# Side-chain replacements in a nanobody against a stress-response A/B barrel protein

The target was a stress-response A/B barrel domain-containing protein from Bacteroidota, possibly a single domain of it. Its modelled binding site comprised a helical stretch, the following loop and a strand.

Target sequence: MPQNYFMVRHIVFLKYQGLLNQADQDEVVREVKSQLELLPAIIPGIDFFEVHHVLPIDGSSPDLVIVSEFADMDALKAYLFHPAHLAFVEWNKDKCPKIAAADSLI

Starting nanobody: QLQLVESGGGLVQAGGSMRLSCAASGSGIALADGWHRQAPGKQRELVAAINSEATLYDDSVKGRFTISRDNTKNTVYLQMNSLKVEDTAVYYCARHVRYDGRSKTYWGQGTQVTVSS

The two are predicted to dock like this:
């Protein structure tokens, strides 16, 4: 099918990687979520963007999921390399780093 | 859908103050709001962003500008104090909203701010 008729869905899983107690860990996760949720008002070209707490099924479950959508791969690349996204990645590297990501046509 | 209308711009002397408003009309739950600006010949740049838990300011405006939201009026404000000639730009508001299980960012048409020396 022609690529111009499909959007790109970008899904990212983040997991806390520190040593804090549960209460302080929950606060770090909440802080990471709130910082992510500013990005759609900062970075243009995002067609869908939500961040959710992941339900804990076992100890391997991530803490957060980002569900996002872009008009095409160029829009996704513009988001990924935007200075605000890069600043978030650097700030977040010792908090809730990415553990998995997937991109699909939708 | 959602419409954003900026107002409050105009001419002001350096050192002066001005408040911009961004009135939102239409459906959706506001998730995040932002103010951006674009000077002639330059790219649009972030000024400030806000959601229910956090604010973020560009370093060039910290301590001088304040972003705030009034949910009862569905309006986002930018209070600009100690204005400088280099703050001259068209100011745009942006809102990321959730509506009917989807989310999207909307932009206003812009309001001119001119700071004279």
């Amino acid at each position: 099918m022609p690529q111009n008729y499909f959007m790109v869905r970008h899904i990212v899983f983040l997991k806390y990687q520190g040593l804090l107690n549960q209460a302080d860990q929950d606060e770090v996760v909440r802080e990471v979520k709130s910082q992510l949720e500013l990005l759609p008002a900062i970075i243009p070209g995002i067609d869908f963007f939500e961040v959710h707490h992941v339900l804990p099924i076992d100890g391997s479950s991530p803490d957060l999921v980002i569900v996002s959508e872009f008009a095409d791969m160029d829009a996704l690349k513009a988001y990924l390399f935007h200075p605000a996204h890069l600043a978030f990645v650097e700030w977040n590297k010792d908090k809730c780093p990415k553990i998995a990501a997937a991109d699909s046509l939708i | 859908q959602l419409q954003l209308v900026e107002s409050g711009g105009g001419l002001v002397q350096a050192g002066g103050s001005m408040r911009l408003s961004c009135a939102a009309s239409g459906s959706g739950i506001a998730l995040a709001d932002g103010w951006h600006r674009q000077a002639p010949g330059k790219q649009r740049e972030l000024v400030a962003a806000i959601n229910s838990e956090a604010t973020l300011y560009d370093d060039s405006v910290k301590g001088r500008f304040t972003i705030s939201r009034d949910n009862t009026k569905n309006t986002v404000y930018l209070q600009m104090n100690s204005l400088k000639v280099e703050d001259t730009a068209v100011y745009y508001c942006a809102r990321h909203v959730r509506y009917d299980g989807r989310s999207k960012t909307y932009w206003g048409q812009g309001t001119q701010v001119t700071v004279s020396s």

Numbering is sequential along each chain and follows no antibody scheme. All structures and outcomes were computed predictions, and none was confirmed by experiment. Each variant was compared with the template, the best design up to that point.

## Aspartate 100 to asparagine and serine 103 to threonine

In the binder's CDR3 loop, Asp100 had no persistent target contact, while Ser103 hydrogen-bonded to the backbone of target Phe49. Replacing them with asparagine and threonine was predicted to be strongly deleterious. The complex could not be modelled reliably, leaving no contacts to explain why.

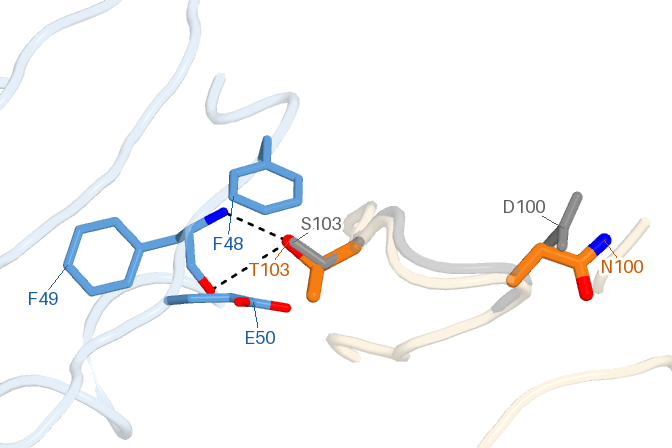
Aspartate 100 to asparagine and serine 103 to threonine, with old side chains gray, new ones orange, and target Phe48, Phe49 and Glu50 blue. Each close-up shows one of several predicted models, with close polar atoms joined by dashes; the text goes by what most predictions agree on, which may be fewer bonds.

## Arginine 98 to lysine and serine 103 to threonine

This variant paired the same threonine with lysine in place of CDR3 Arg98, which formed a salt bridge with target Glu50. The combination was predicted to be neutral, and the template stayed. Lys98 kept the bridge, and Thr103 kept the backbone bond while resting against target Phe48 and Glu50. This tolerance cast suspicion on Asn100 in the previous variant, without proving it responsible.

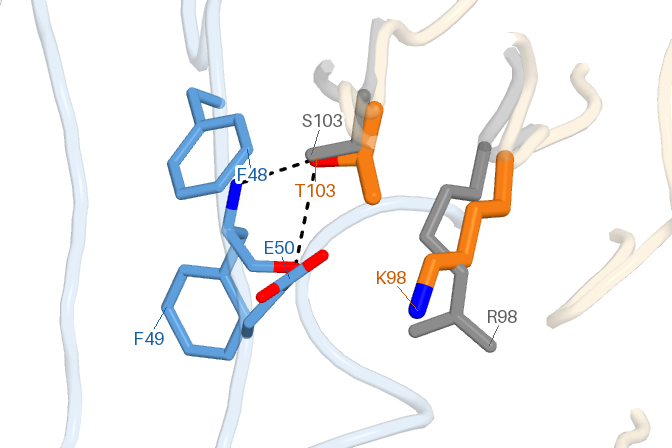
Arginine 98 to lysine and serine 103 to threonine, beside target Phe48, Phe49 and Glu50.

## Asparagine 51 to serine and histidine 96 to glutamine

CDR2 Asn51 hydrogen-bonded to the backbone of target Ser34 and lay against Leu38, while CDR3 His96 rested on target Pro40. Serine and glutamine here were predicted to be beneficial, and the variant became the template.

Ser51 now met target Glu37, and Gln96 retained Pro40 while adding a hydrogen bond to the target's Phe49 backbone. Binder Ala54 and Ser103 gained contacts with target Ser34 and Glu50, respectively. Glutamine's flexible amide may have suited the exposed strand backbone, although neither replacement was tested alone.

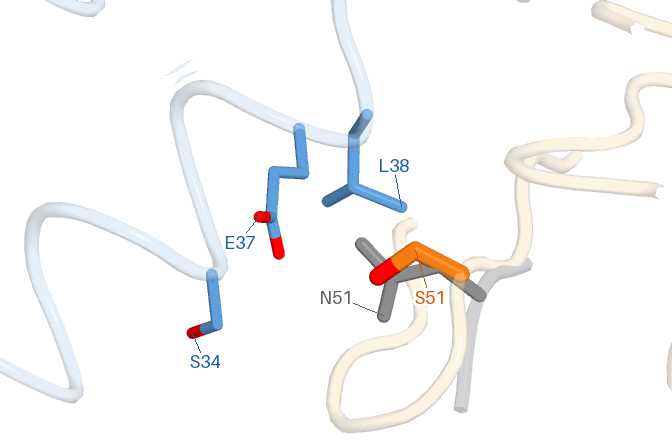
Asparagine 51 to serine, with target Ser34, Glu37 and Leu38.

## Alanine 49 to valine

CDR2 Ala49, which sat against target Ile42, became valine. The replacement was predicted to be severely harmful, and no dependable binding arrangement emerged. Position 49 probably lacked room for a branched side chain, even a hydrophobic one.

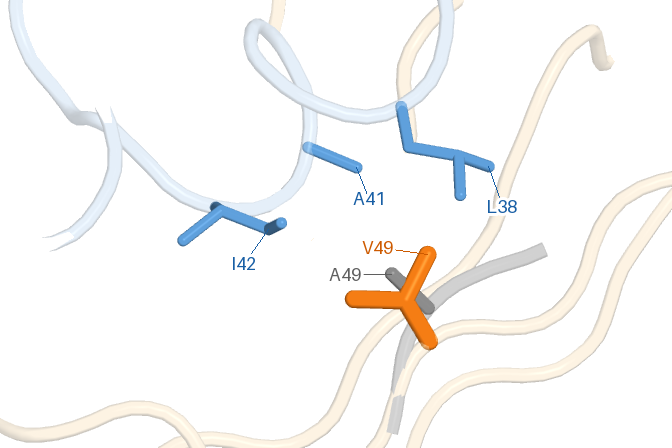
Alanine 49 to valine, near target Leu38, Ala41 and Ile42.

## Glutamate 53 to aspartate and glutamine 96 to asparagine

CDR2 Glu53 formed a salt bridge with target Arg30, and binder Gln96 engaged target Pro40 and Phe49. Shortening each by one methylene group was predicted to be deleterious. Asp53 only grazed target Ser34, and Asn96 kept Pro40 but lost the backbone bond. Reduced reach was a plausible cause, outweighing a new contact between binder Ser51 and target Leu38.

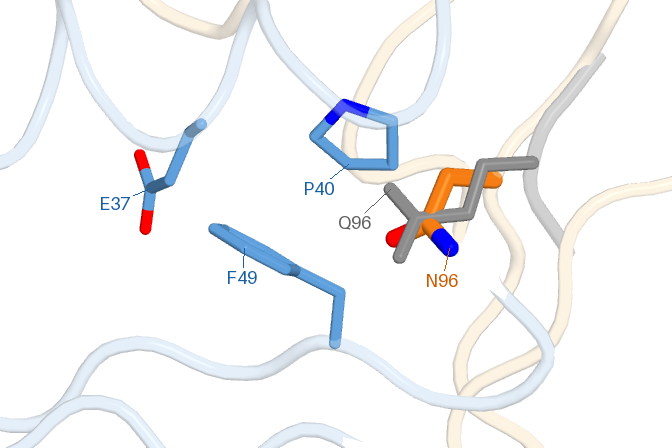
Glutamine 96 to asparagine, with target Glu37, Pro40 and Phe49.

## Glutamate 53 to aspartate and tyrosine 99 to glutamate

Aspartate again replaced the partner of target Arg30, while glutamate replaced CDR3 Tyr99, which had no consistent target contact. This pair was predicted to be highly deleterious, and the nanobody could not be placed with confidence. Tyr99 may have supported the loop's shape, but no contacts established that.

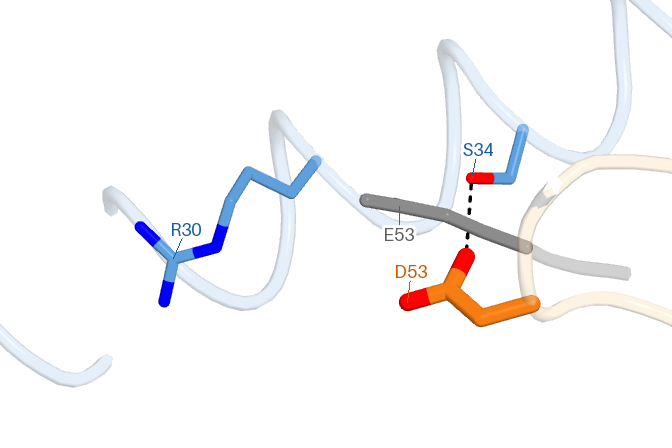
Glutamate 53 to aspartate, near target Arg30 and Ser34.

## Aspartate 33 to glycine

CDR1 Asp33 only brushed target Ala41. Its replacement with glycine was predicted to be helpful and was carried forward. Gly33 remained marginal, but binder Ser51 gained contact with target Leu38, binder Lys104 met target Asp47, and binder Ser103 formed a backbone-to-backbone hydrogen bond with target Phe49. Removing the charged side chain perhaps let the neighboring loops settle closer.

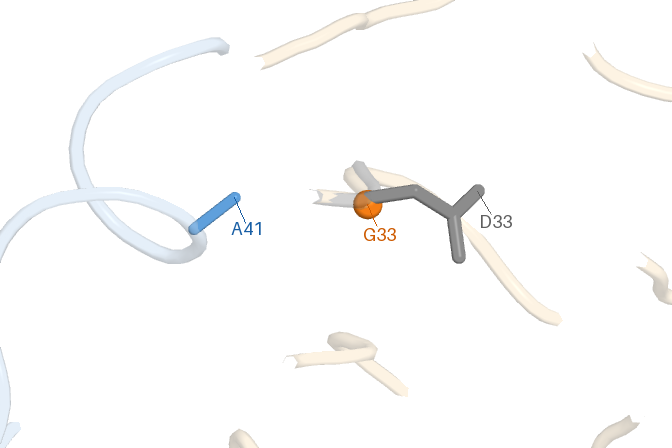
Aspartate 33 to glycine, beside target Ala41.

## Glutamate 53 to aspartate

In the new template, binder Glu53 made only glancing contact with target Arg30 and Ser34. Aspartate alone was predicted to be harmless, though it was not adopted. It still skimmed Ser34, suggesting that shortening cost little when there was no salt bridge to lose.

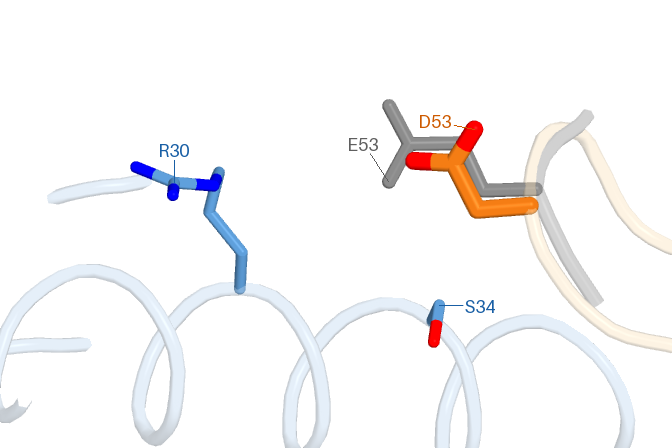
Glutamate 53 to aspartate, with target Arg30 and Ser34.

## Glutamine 96 to histidine and arginine 98 to tyrosine

Binder Gln96 bonded to the target's Phe49 backbone, and binder Arg98 paired with target Glu50. Restoring histidine and introducing tyrosine was predicted to be harmful.

His96 made the backbone bond this time, but Tyr98 scarcely reached Glu50. Binder Ser103 lost its contact with target Phe48 and its backbone pairing with Phe49, while binder Arg102 engaged target Phe48 and Glu69. The missing charge at 98 was a likely contributor, though this variant did not isolate it.

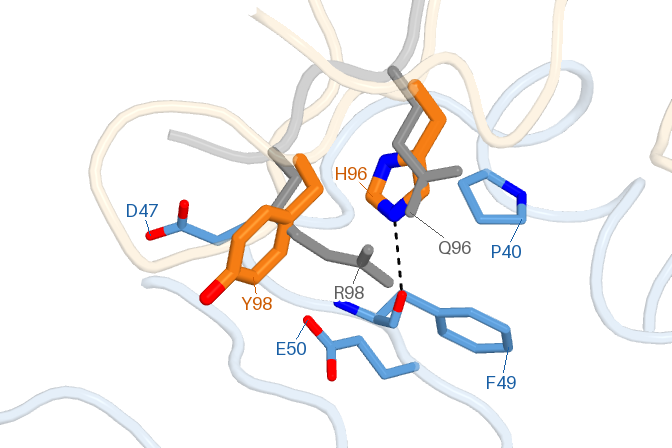
Glutamine 96 to histidine and arginine 98 to tyrosine, with target Pro40, Asp47, Phe49 and Glu50.

## Leucine 56 to lysine and arginine 98 to lysine

Lysines replaced CDR2 Leu56, which lightly touched target Leu38 and Ile42, and CDR3 Arg98, the partner of target Glu50. Together they were predicted to be beneficial, and both entered the template. Lys56 lay against Ile42, presumably through its hydrocarbon stem, and Lys98 added close packing to the Glu50 salt bridge. Either improvement in fit could have accounted for the gain.

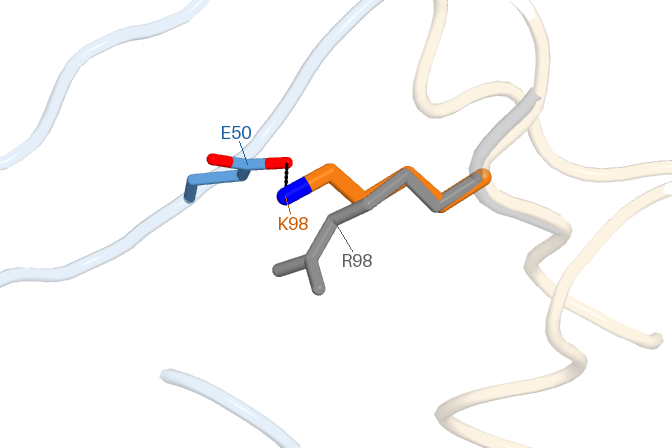
Arginine 98 to lysine, beside target Glu50.

## Serine 51 to phenylalanine and glutamate 53 to tyrosine

Binder Ser51 nestled against target Glu37 and Leu38, and binder Glu53 again bridged to target Arg30. Phenylalanine and tyrosine at these positions were predicted to be strongly harmful. No credible complex resulted. The rings may have crowded the helix, and tyrosine could not supply the lost charge.

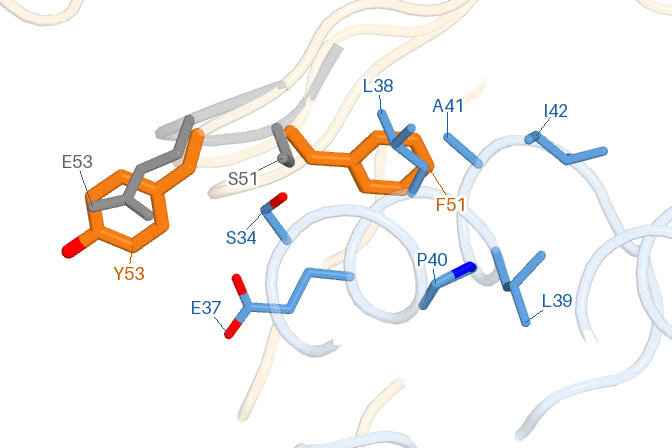
Serine 51 to phenylalanine and glutamate 53 to tyrosine, overlaid on the earlier design's pose near target Ser34, Glu37, Leu38 and Ile42.

## Glutamine 96 to asparagine and threonine 105 to asparagine

CDR3 Gln96 and Thr105 hydrogen-bonded to the target backbone at Phe49 and Pro40, respectively. Asparagine at both was predicted to be severely deleterious. Asn96 kept only its Pro40 contact, and Asn105 bonded to the backbone of target Ile46 instead. Binder Lys98 and Lys104 lost packing against the strand, although binder Arg102 gained target Phe48 and Glu69. The original bonds may have jointly held CDR3 in position.

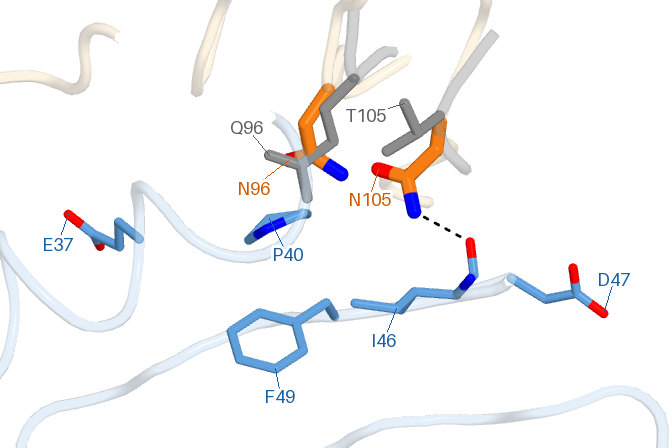
Glutamine 96 and threonine 105 to asparagine, with target Glu37, Pro40, Ile46, Asp47 and Phe49.

## Glutamine 96 to tyrosine and lysine 98 to tyrosine

Tyrosines replaced binder Gln96 and Lys98, which between them held target Pro40, Phe49 and Glu50. The change was predicted to be very harmful. The nanobody shifted: Tyr96 met target Pro83, Leu86 and Ala87, while Tyr98 hydrogen-bonded to target Gln35 and contacted Ala87, Phe88 and Trp91. Binder Ala54 and Ser103 lost contacts at the original site. The rings apparently favored another patch, which compensated poorly.

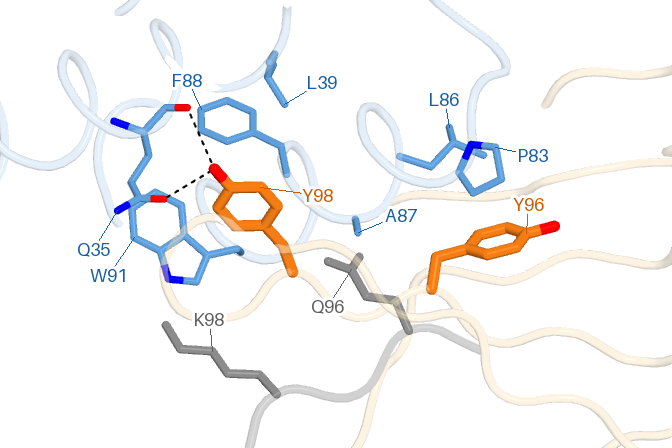
Glutamine 96 and lysine 98 to tyrosine, with the old binder overlaid on the new pose near target Gln35, Pro83, Leu86, Ala87, Phe88 and Trp91.

## Glutamine 96 to asparagine

Here only binder Gln96, the partner of target Pro40 and Phe49, was replaced. Asparagine was predicted to be deleterious. The Pro40 contact survived, but the backbone bond vanished, as did packing of binder Ser103 and Lys104 against target Phe48 and Asp47. A salt bridge from binder Arg102 to target Glu69 did not make up the difference. Since both side chains end in an amide, length probably mattered.

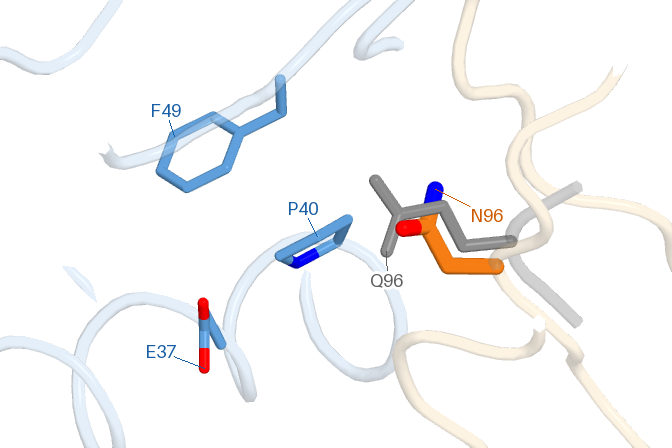
Glutamine 96 to asparagine, beside target Glu37, Pro40 and Phe49.

## Lysine 98 to tyrosine

Binder Lys98 both packed against target Glu50 and paired with its charge. On its own, tyrosine was predicted to be harmful here. It made only faint contact with Glu50, supporting the inference that this position needed a positive charge.

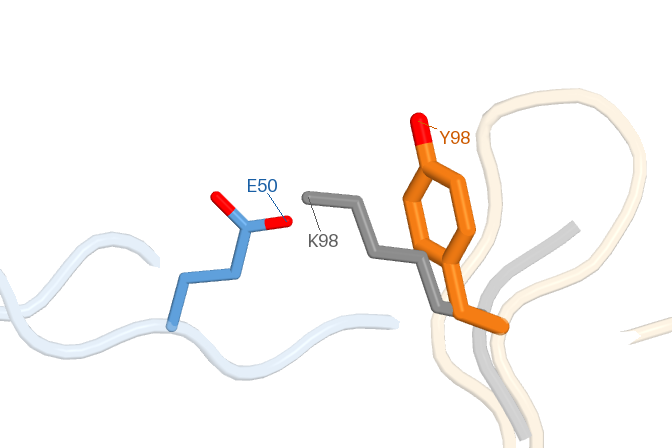
Lysine 98 to tyrosine, with target Glu50.

## Threonine 55 to phenylalanine and alanine 94 to methionine

CDR2 Thr55 and CDR3 Ala94 just grazed target Leu38 and Ala41, respectively. Enlarging them to phenylalanine and methionine was predicted to be strongly deleterious.

Phe55 stayed peripheral, while Met94 pressed against target Pro40 and Ala41. Binder Thr105 lost its backbone bond, binder Ser103 and Lys104 lost strand contacts, and binder Arg102 paired with target Glu69 but approached the like-charged target Arg9. Added bulk may have displaced CDR3, though neither replacement could be blamed alone.

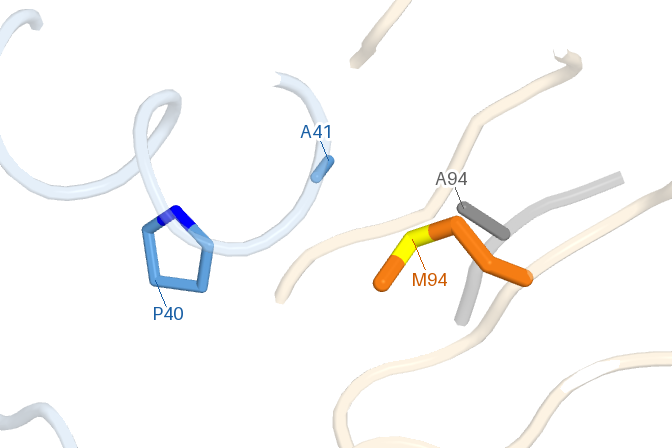
Alanine 94 to methionine, beside target Pro40 and Ala41.

## The resulting design and the target's preferences

The best design carried aspartate 33 to glycine, asparagine 51 to serine, leucine 56 to lysine, histidine 96 to glutamine and arginine 98 to lysine. Together these were predicted to be highly beneficial relative to the start, and the interface was modelled with confidence.

Final nanobody: QLQLVESGGGLVQAGGSMRLSCAASGSGIALAGGWHRQAPGKQRELVAAISSEATKYDDSVKGRFTISRDNTKNTVYLQMNSLKVEDTAVYYCARQVKYDGRSKTYWGQGTQVTVSS

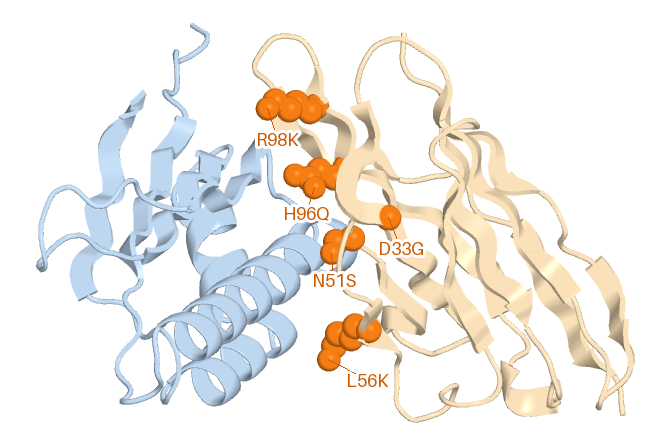
The whole final complex, with the target pale blue, the binder pale orange and side chains that differ from the start as orange spheres.

The predictions favored a binder that spanned both helix and strand. Its framework residues His36, Leu46 and Trp107, never varied, covered target Ala41, Ile42 and Pro44. Near the helix, the preferred binder had small residues in Gly33, Ala49 and Ser51, with Lys56 against target Ile42 and Glu53 making a possibly dispensable salt bridge to target Arg30.

In CDR3, the predictions favored polar side chains of suitable reach: glutamine at 96 and a small hydroxyl residue at 103 for the target's Phe49 backbone, threonine at 105 for its Pro40 backbone, and lysine or arginine at 98 for its Glu50. They disfavored valine at 49, a shorter amide at 96 and tyrosine at 98. Paired replacements also argued, less specifically, against added bulk at binder positions 51, 53, 55 and 94, and against assuming that Tyr99 and Asp100 were free to change because they lacked lasting target contacts.